Editing a minibinder against a DUF5655 domain-containing protein

Our target was a DUF5655 domain-containing protein from Eubacteriales.

The target sequence, possibly a single domain: MKYQKIYDALQTGGARIDLDQSGWRVKSSGHWIAGQRPLWLVAEVPRLHLRMWVTHEFGTLSVTTANSALPIDSRAYHESHTRRTFQNQREMAEYLEDLLSRKEAAV

The starting binder: SELAERLMELILALLRKAKKVKPDDESQQKFKAAYEELKKMVEKEAKSEEELRELLSQAPVAFMDIMMEIKKRREALAQ

Predicted complex (target, then binder):
Amino acid sequence: MKYQKIYDALQTGGARIDLDQSGWRVKSSGHWIAGQRPLWLVAEVPRLHLRMWVTHEFGTLSVTTANSALPIDSRAYHESHTRRTFQNQREMAEYLEDLLSRKEAAV
Amino acid sequence: SELAERLMELILALLRKAKKVKPDDESQQKFKAAYEELKKMVEKEAKSEEELRELLSQAPVAFMDIMMEIKKRREALAQ
Repeated sequence: MKYQKIYDALQTGGARIDLDQSGWRVKSSGHWIAGQRPLWLVAEVPRLHLRMWVTHEFGTLSVTTANSALPIDSRAYHESHTRRTFQNQREMAEYLEDLLSRKEAAV
Repeated sequence: SELAERLMELILALLRKAKKVKPDDESQQKFKAAYEELKKMVEKEAKSEEELRELLSQAPVAFMDIMMEIKKRREALAQ
């Protein structure tokens, strides 16, 4: 129900959800953060070399992608992080649908 | 930003350790403690509330990479 379009886009795109901690209160440095994170998950799409953080935190809808073909302990992996934000769930789901419709990673 | 670059370097160092250290409960507690110190650094040194929120929003992602690496290594050893 909540975020259904986003979960549908991930499922249709063949994403594997590695961790879903949606709805948890996040304690950062001893503080409870208002608004919590009603959507927070980590997903992978191996055929696209994508690792994704799909979140709604602090009122912001965002997708962060990284190139999962790169070693996670390399600067190149961290420089591959790209964060996109969205005004609403429909735009975010459309982005995910488009991103995940590709059959193979671009080189 | 200088703070964002320093945070990235420290996170990379933690990830490199996560690939090498014994993947046990003690190591996980040490990584949690190191992560809390990184958050304190960001809270102390951020120049604006916007920078603070941006860095603290991204830091949990980096920490989860560290913990997933340790989990993968524990699973590989346990069979």

Every structure here was computed, and every verdict came from a predicted interface score, with no affinity measured.

The first design was Leu12→Ala + Glu36→Asn. In the binder's first helix, Leu12 lay against the target's Asp73, Ser74, Arg75 and His78, while Glu36, in the second helix, had no steady partner. The predicted effect was negative, and the start remained the running best. The binder could not be placed reliably, perhaps because alanine was too small to cover that patch.

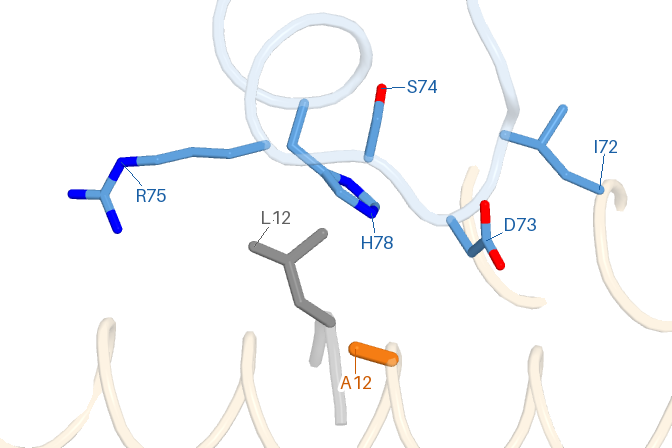
Leu12→Ala near target Ile72, Asp73, Ser74, Arg75 and His78, with the old side chain gray, the new one orange and target residues blue. These views use one predicted model apiece and draw its polar contacts as dashes; the text counts only contacts that most of the models share.

Next came Lys19→Tyr + Asp65→Trp + Glu69→Trp. Lys19 formed a salt bridge with target Asp73. On the third helix, Asp65 paired with target Arg51 and hydrogen-bonded to Tyr77, and Glu69 rested on target Ile72. The modelled interface deteriorated, leaving no dependable arrangement. Trading charge pairs for bulky rings was a plausible cause.

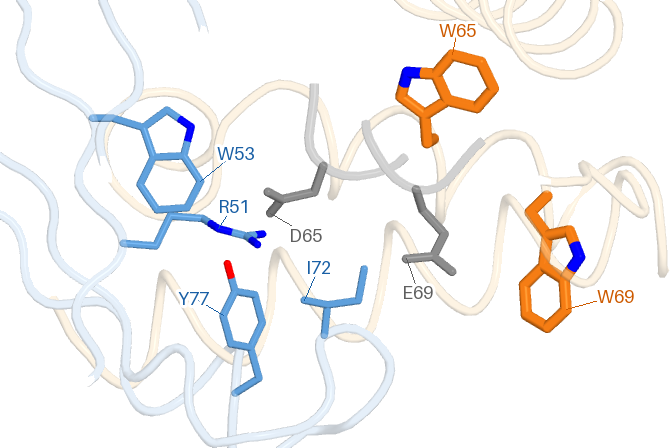
Asp65→Trp + Glu69→Trp, overlaid on the earlier pose, with target Arg51, Trp53, Ile72 and Tyr77.

Leu12→Met + Leu15→Phe + Arg16→Leu changed first-helix residues that all touched target Asp73, with Leu15 also reaching target Ile72. This design was inferior by the score. Its placement was uncertain, though the reshaped helix face may have fitted that target loop poorly.

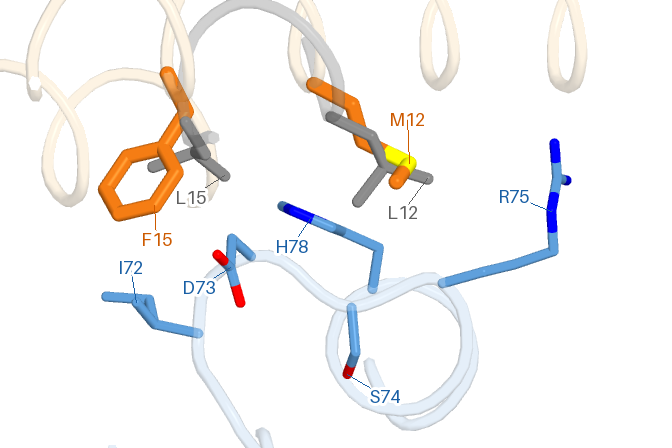
Leu12→Met + Leu15→Phe beside target Ile72 through Arg75 and His78.

In Ile11→Val + Glu69→Arg, the old isoleucine only grazed target His78, and the glutamate lay on target Ile72. The pair was predicted to be damaging. No clear complex emerged, but reversing a charge on the helix facing target Arg51 could have introduced repulsion.

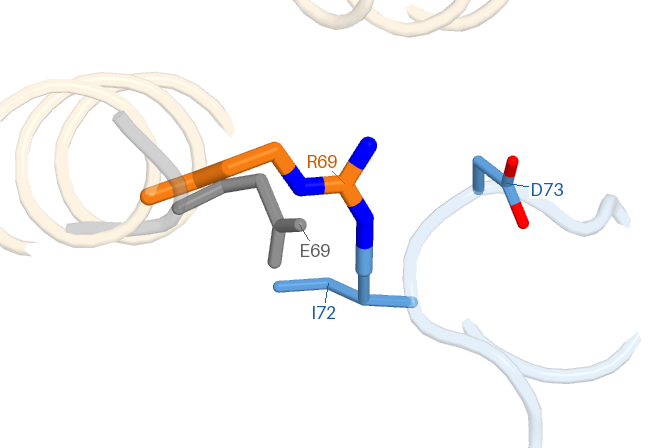
Glu69→Arg with target Ile72 and Asp73.

The fifth design was Leu12→Met + Asp65→Tyr + Glu69→Arg. These positions had met, respectively, the target's patch around Ser74, its Arg51 and Tyr77, and its Ile72. The predicted effect was negative, with no trustworthy binding geometry. Tyrosine lacks the charge for aspartate's salt bridge, although either companion edit could also have contributed.

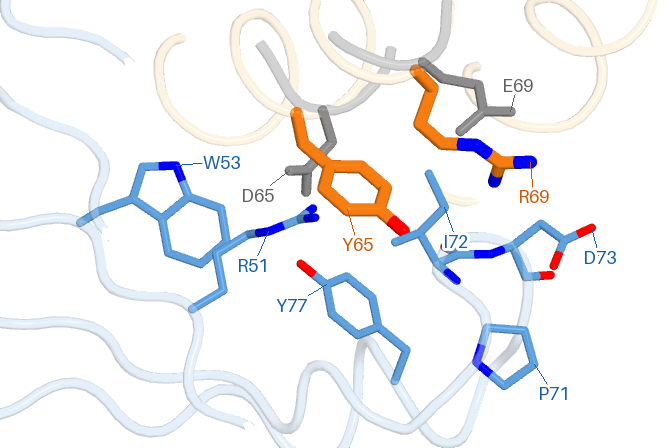
Asp65→Tyr + Glu69→Arg, overlaid on the earlier pose, near target Arg51, Trp53, Ile72 and Tyr77.

Glu5→Tyr + Lys39→Arg replaced a first-helix glutamate paired with target Arg75 and a second-helix lysine with no lasting contact. The modelled interface deteriorated, and the binder's position became doubtful. Losing the charge pair was the simplest explanation, though neither edit was tried alone.

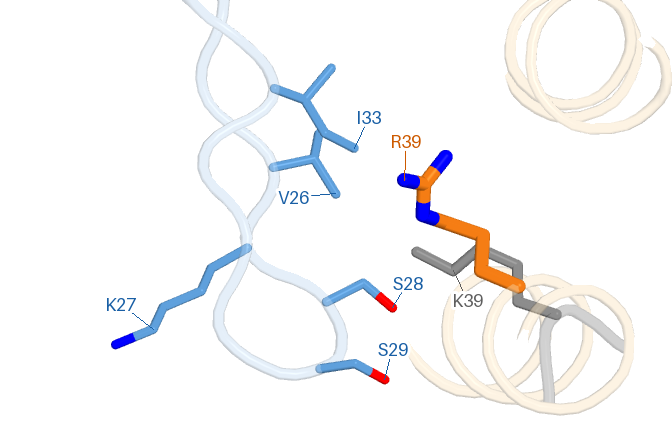
Lys39→Arg near target Val26 through Ser29 and Ile33.

Then came Glu9→Asp + Arg16→Leu + Lys39→Arg. Glu9, in the first helix, formed a salt bridge with target Arg75, Arg16 leaned on target Asp73, and Lys39 had no regular partner. The combination was inferior by the score and could not be positioned convincingly. Removing a positive side chain beside the target's aspartate may have been costly.

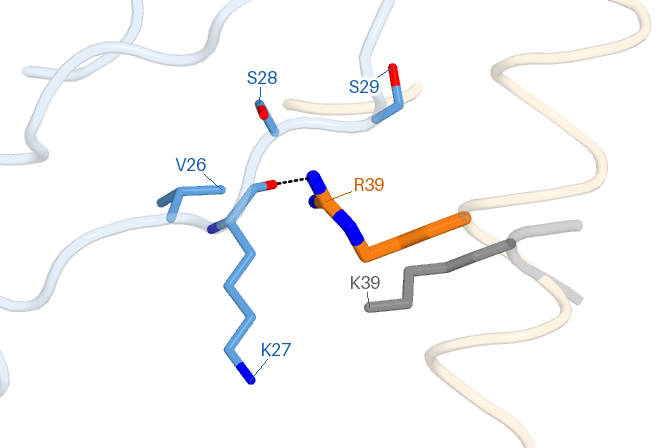
Lys39→Arg alongside target Val26, Lys27, Ser28 and Ser29.

Glu9→Asp + Arg16→Glu revisited those partners of target Arg75 and Asp73. It was predicted to be damaging, and its contacts could not be read reliably. Glutamate at binder position 16 might have repelled the target's aspartate, while the effect of shortening Glu9 stayed unclear.

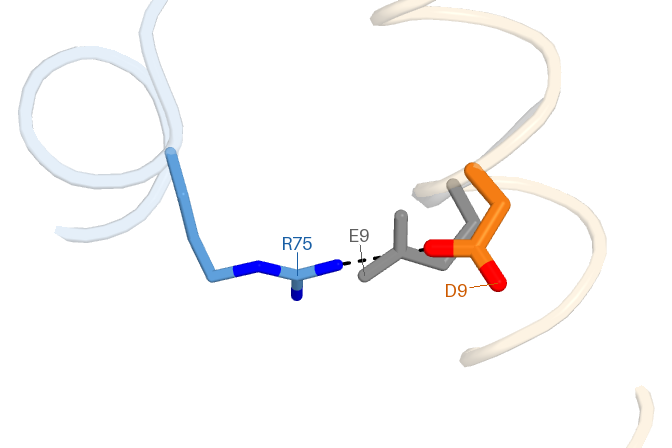
Glu9→Asp with target Arg75.

On the third helix, Asp65→Val + Met68→Arg replaced the partner of target Arg51 and Tyr77, along with a methionine lying on target Asp18. The predicted effect was negative. No settled arrangement appeared, possibly because valine could supply neither the salt bridge nor the hydrogen bond.

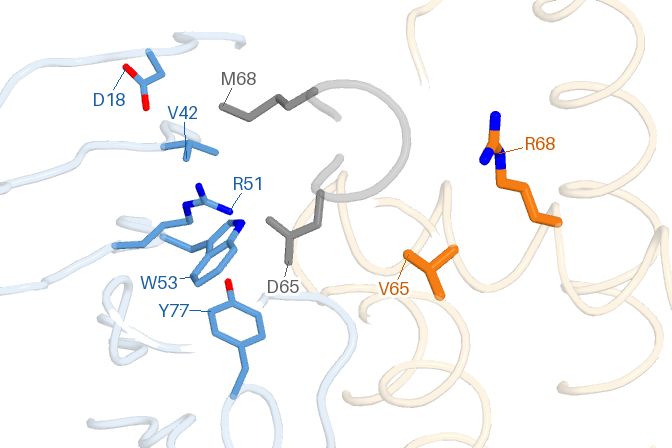
Asp65→Val + Met68→Arg, overlaid on the earlier pose, with target Asp18, Val42, Arg51, Trp53 and Tyr77.

Leu12→Asn + Val61→Leu altered the leucine spanning target Asp73 to His78 and a third-helix valine against target Trp53. The modelled interface deteriorated, so the start was still the running best. Without a reliable structure the edits could not be separated, but a short polar residue seemed a poor substitute for Leu12.

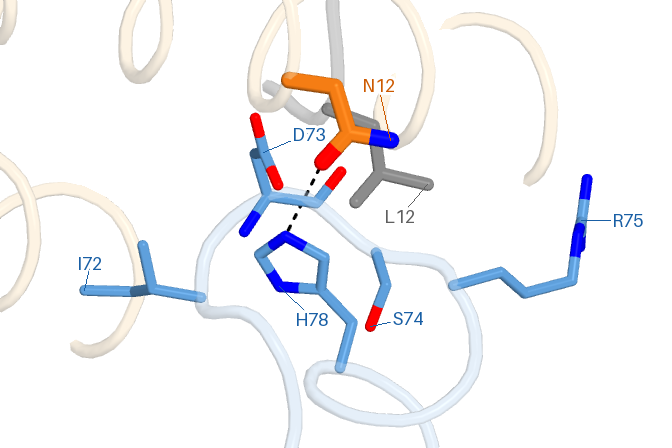
Leu12→Asn among target Ile72 through Arg75 and His78.

The eleventh design was Glu9→Gln + Pro60→Asn + Val61→Ile. Glu9 paired with target Arg75, Pro60 brushed target Arg37 and Trp40, and Val61 sat on target Trp53. The modelled interface improved greatly, and all three edits entered the running best.

Gln9 now only skimmed target Arg75, so that salt bridge appeared dispensable here. Asn60 made light contacts, while Ile61 reached target Thr64 as well as Trp53. Elsewhere, binder Glu54 paired with target Arg83, and binder Glu43 and Met68 met target His31 and Val42, respectively, although binder Ser57 lost its hydrogen bond to target Glu57. Isoleucine may have filled more space while keeping valine's branching, and removing proline may have steadied the helix, but no single edit could take the credit.

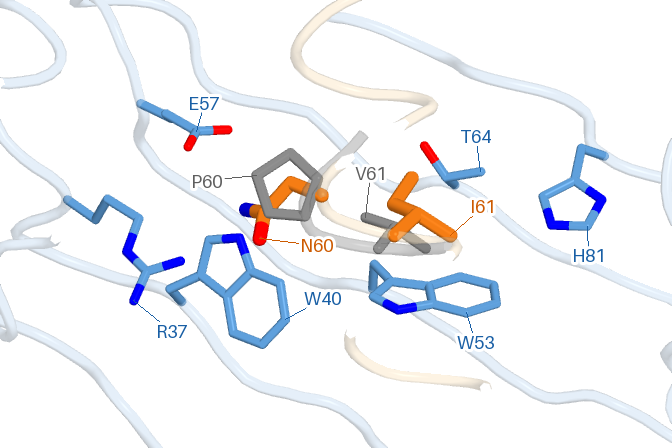
Val61→Ile + Pro60→Asn with target Arg37, Trp40, Trp53, Glu57, Thr64 and His81.

From there, Leu12→Arg + Leu15→Ile + Arg16→Tyr changed the residues gathered around target Asp73. The result was far inferior by the score, with no credible placement. Putting a charge where leucine had packed, while removing one at position 16, probably disturbed the fit to this loop.

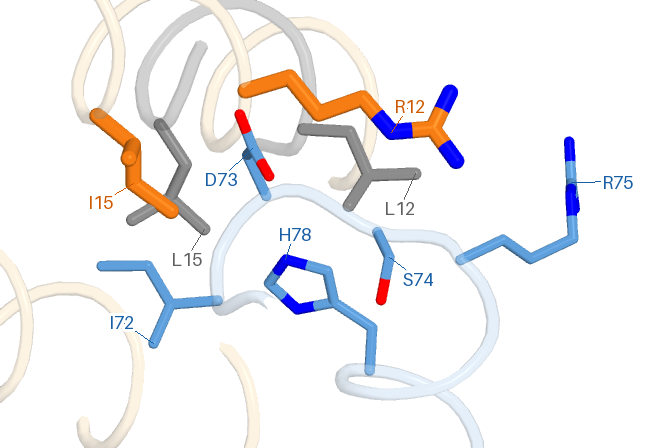
Leu12→Arg + Leu15→Ile facing target Ile72 through Arg75 and His78.

Leu12→Phe + Leu15→Phe replaced the leucines covering target Ile72 through Arg75 and His78. The predicted effect was strongly negative, and the complex was left unresolved. Both positions stayed hydrophobic, which suggested that size and shape mattered on this surface.

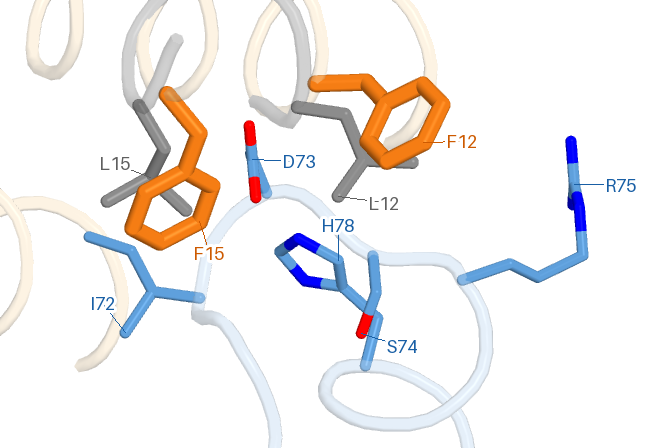
Leu12→Phe + Leu15→Phe beside target Ile72 through Arg75 and His78.

Next was Lys19→Trp + Glu36→Leu. Lys19 paired with target Asp73, and in the running best Glu36 hydrogen-bonded to target Ser28. This was predicted to be severely damaging. Trp19 lay on target Ile72 and Asp73 without a salt bridge, and Leu36 found no steady partner. Binder Leu12 also lost target Asp73, and binder Lys72 approached the like-charged target Arg51. The bulky ring, the lost polar contacts, or both could have been responsible.

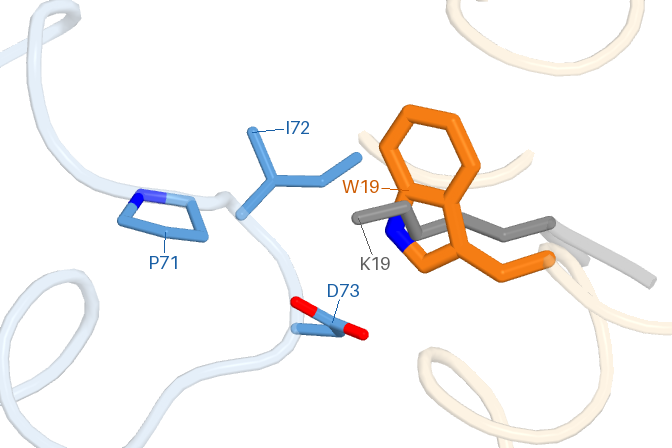
Lys19→Trp with target Pro71, Ile72 and Asp73.

Glu43→Asn + Glu54→Trp changed a second-helix residue resting on target His31 and the third-helix partner of target Arg83. The modelled interface deteriorated sharply. The binder had no well-defined position, perhaps because the salt bridge was gone or asparagine was too short to reach the target's loop.

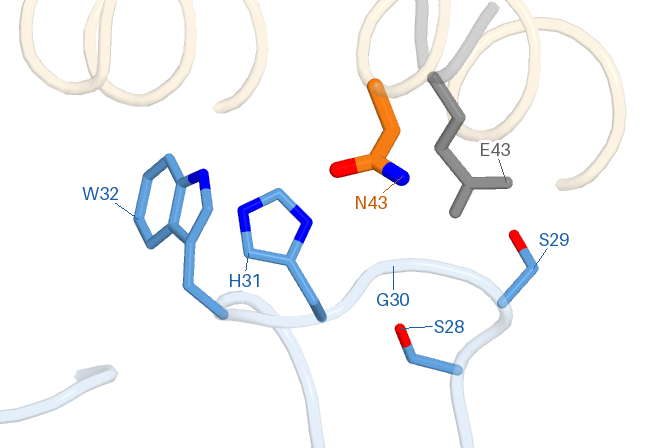
Glu43→Asn near target Ser28 through Trp32.

In Lys39→Leu + Ser57→His, both old residues made only glancing contact, Lys39 with target Val26 through Ser29 and Ser57 with target Glu57. The pair was predicted to be advantageous and joined the running best. Leu39 merely brushed target Ser29, whereas His57, on the third helix, hydrogen-bonded to target Thr64 and lay against Arg83. Binder Ile61 also gained target His81. Histidine's polar ring plausibly suited these target strands, though it was never tested alone.

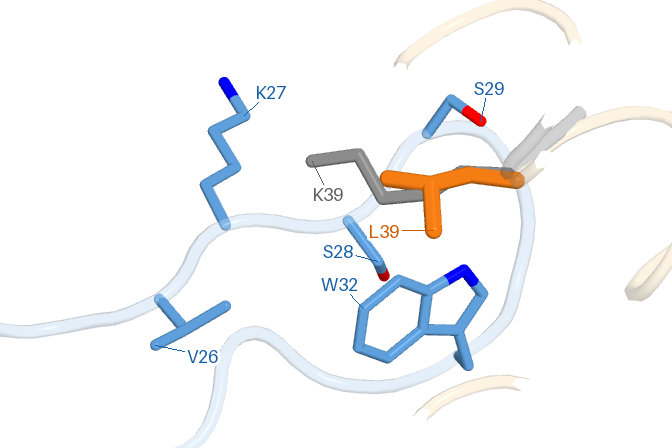
Lys39→Leu near target Val26 through Ser29 and Trp32.

Met8→Leu + Lys19→His + Met68→Leu followed. Met8 touched target Arg75 and His78, Lys19 paired with target Asp73, and Met68 touched target Asp18 and Val42. The edits were predicted to be tolerated, with essentially no change, and were not kept. Leu8 retained target His78, Leu68 retained target Asp18, and His19 rested on target Ile72 and Asp73. New contacts, from binder Tyr35 to target Val26 and binder Asn60 to target Glu57, may have offset the lost salt bridge and packing.

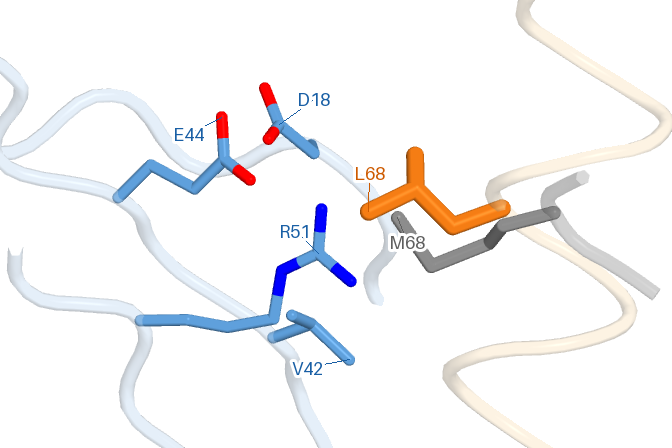
Met68→Leu with target Asp18, Val42, Glu44 and Arg51.

Arg16→Lys + Glu43→Gln replaced an arginine against target Asp73 and a glutamate that by now only grazed target Ser29 through His31. The predicted effect was neutral, and the running best stood. Lys16 stayed on target Asp73 and hydrogen-bonded to its backbone, while Gln43 touched and hydrogen-bonded to target His31. Keeping the charge at 16 and the length at 43 probably made these mild changes.

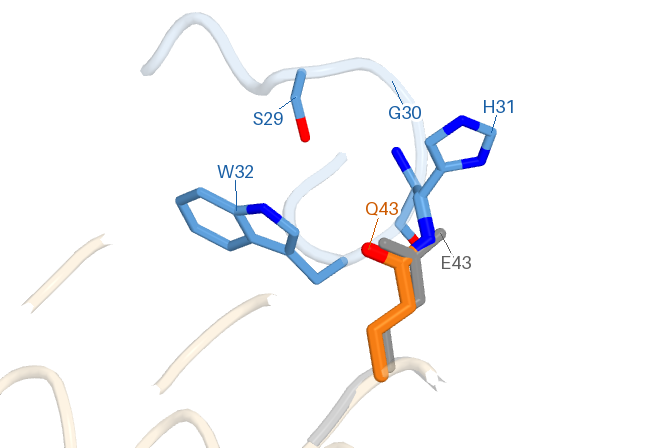
Glu43→Gln beside target Ser29, Gly30, His31 and Trp32.

Then came Met8→Leu + Met68→Leu + Lys72→Arg. Met8 still lay on target Arg75 and His78, and Met68 on target Asp18 and Val42, while Lys72, on the third helix, had no consistent partner. This design was superior by the score and became the running best.

The leucines kept target His78 and Asp18, respectively. Arg72 formed salt bridges with target Asp18 and Glu44, despite lying close to the target's own Arg16 and Arg51. Binder Tyr35 gained a hydrogen bond to target Arg37, and binder Ile61 a backbone hydrogen bond with target Trp53. Since both leucines had appeared in a neutral design, arginine's broad charged tip was the likeliest contributor, although that earlier design had also changed position 19.

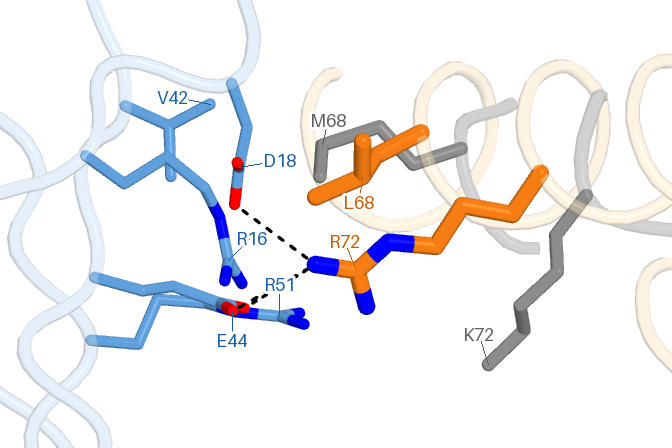
Met68→Leu + Lys72→Arg with target Arg16, Asp18, Val42, Glu44 and Arg51.

That design was the overall best, far superior to the start by the score, with a confidently predicted interface. It carried Met8→Leu + Glu9→Gln + Lys39→Leu + Ser57→His + Pro60→Asn + Val61→Ile + Met68→Leu + Lys72→Arg.

Its sequence: SELAERLLQLILALLRKAKKVKPDDESQQKFKAAYEELLKMVEKEAKSEEELRELLHQANIAFMDIMLEIKRRREALAQ

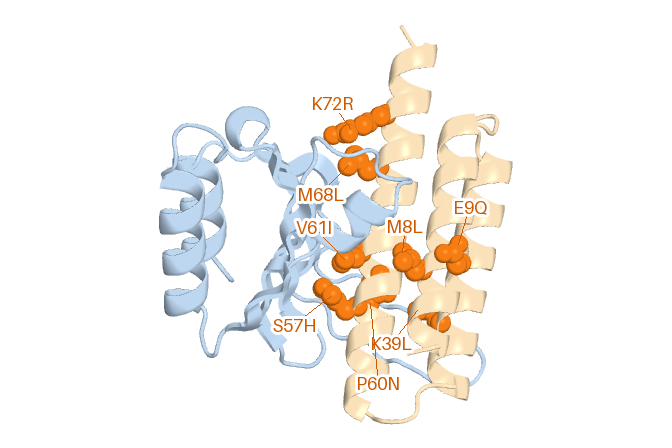
The whole final complex, with the target pale blue, the binder pale orange and side chains that differ from the start as orange spheres.

So what did this target want? On the binder's first helix, the predictions favored leucines at 12 and 15 against the target's Ile72 to His78 region, positive side chains at 16 and 19 beside target Asp73, and glutamate at 5 for target Arg75. Histidine also appeared acceptable at 19. On the second helix, Tyr35 and a long polar residue at 43 reached the target's loops.

On the third helix, they favored hydrophobic Ile61, Phe63 and Met64 against the target's tryptophans, with asparagine at 60 and histidine at 57 hydrogen-bonding to target Arg37 and Thr64. Complementary charges surrounded them: Glu54 for target Arg83, Asp65 for target Arg51, and Arg72 for target Asp18 and Glu44.

The predictions disfavored designs that replaced binder Leu12, Leu15, Glu36, Glu54, Asp65 or Glu69, removed the positive charge at 16, or put large aromatic rings at 5 or 19. Because every design combined edits, these preferences remained inferences about the individual positions.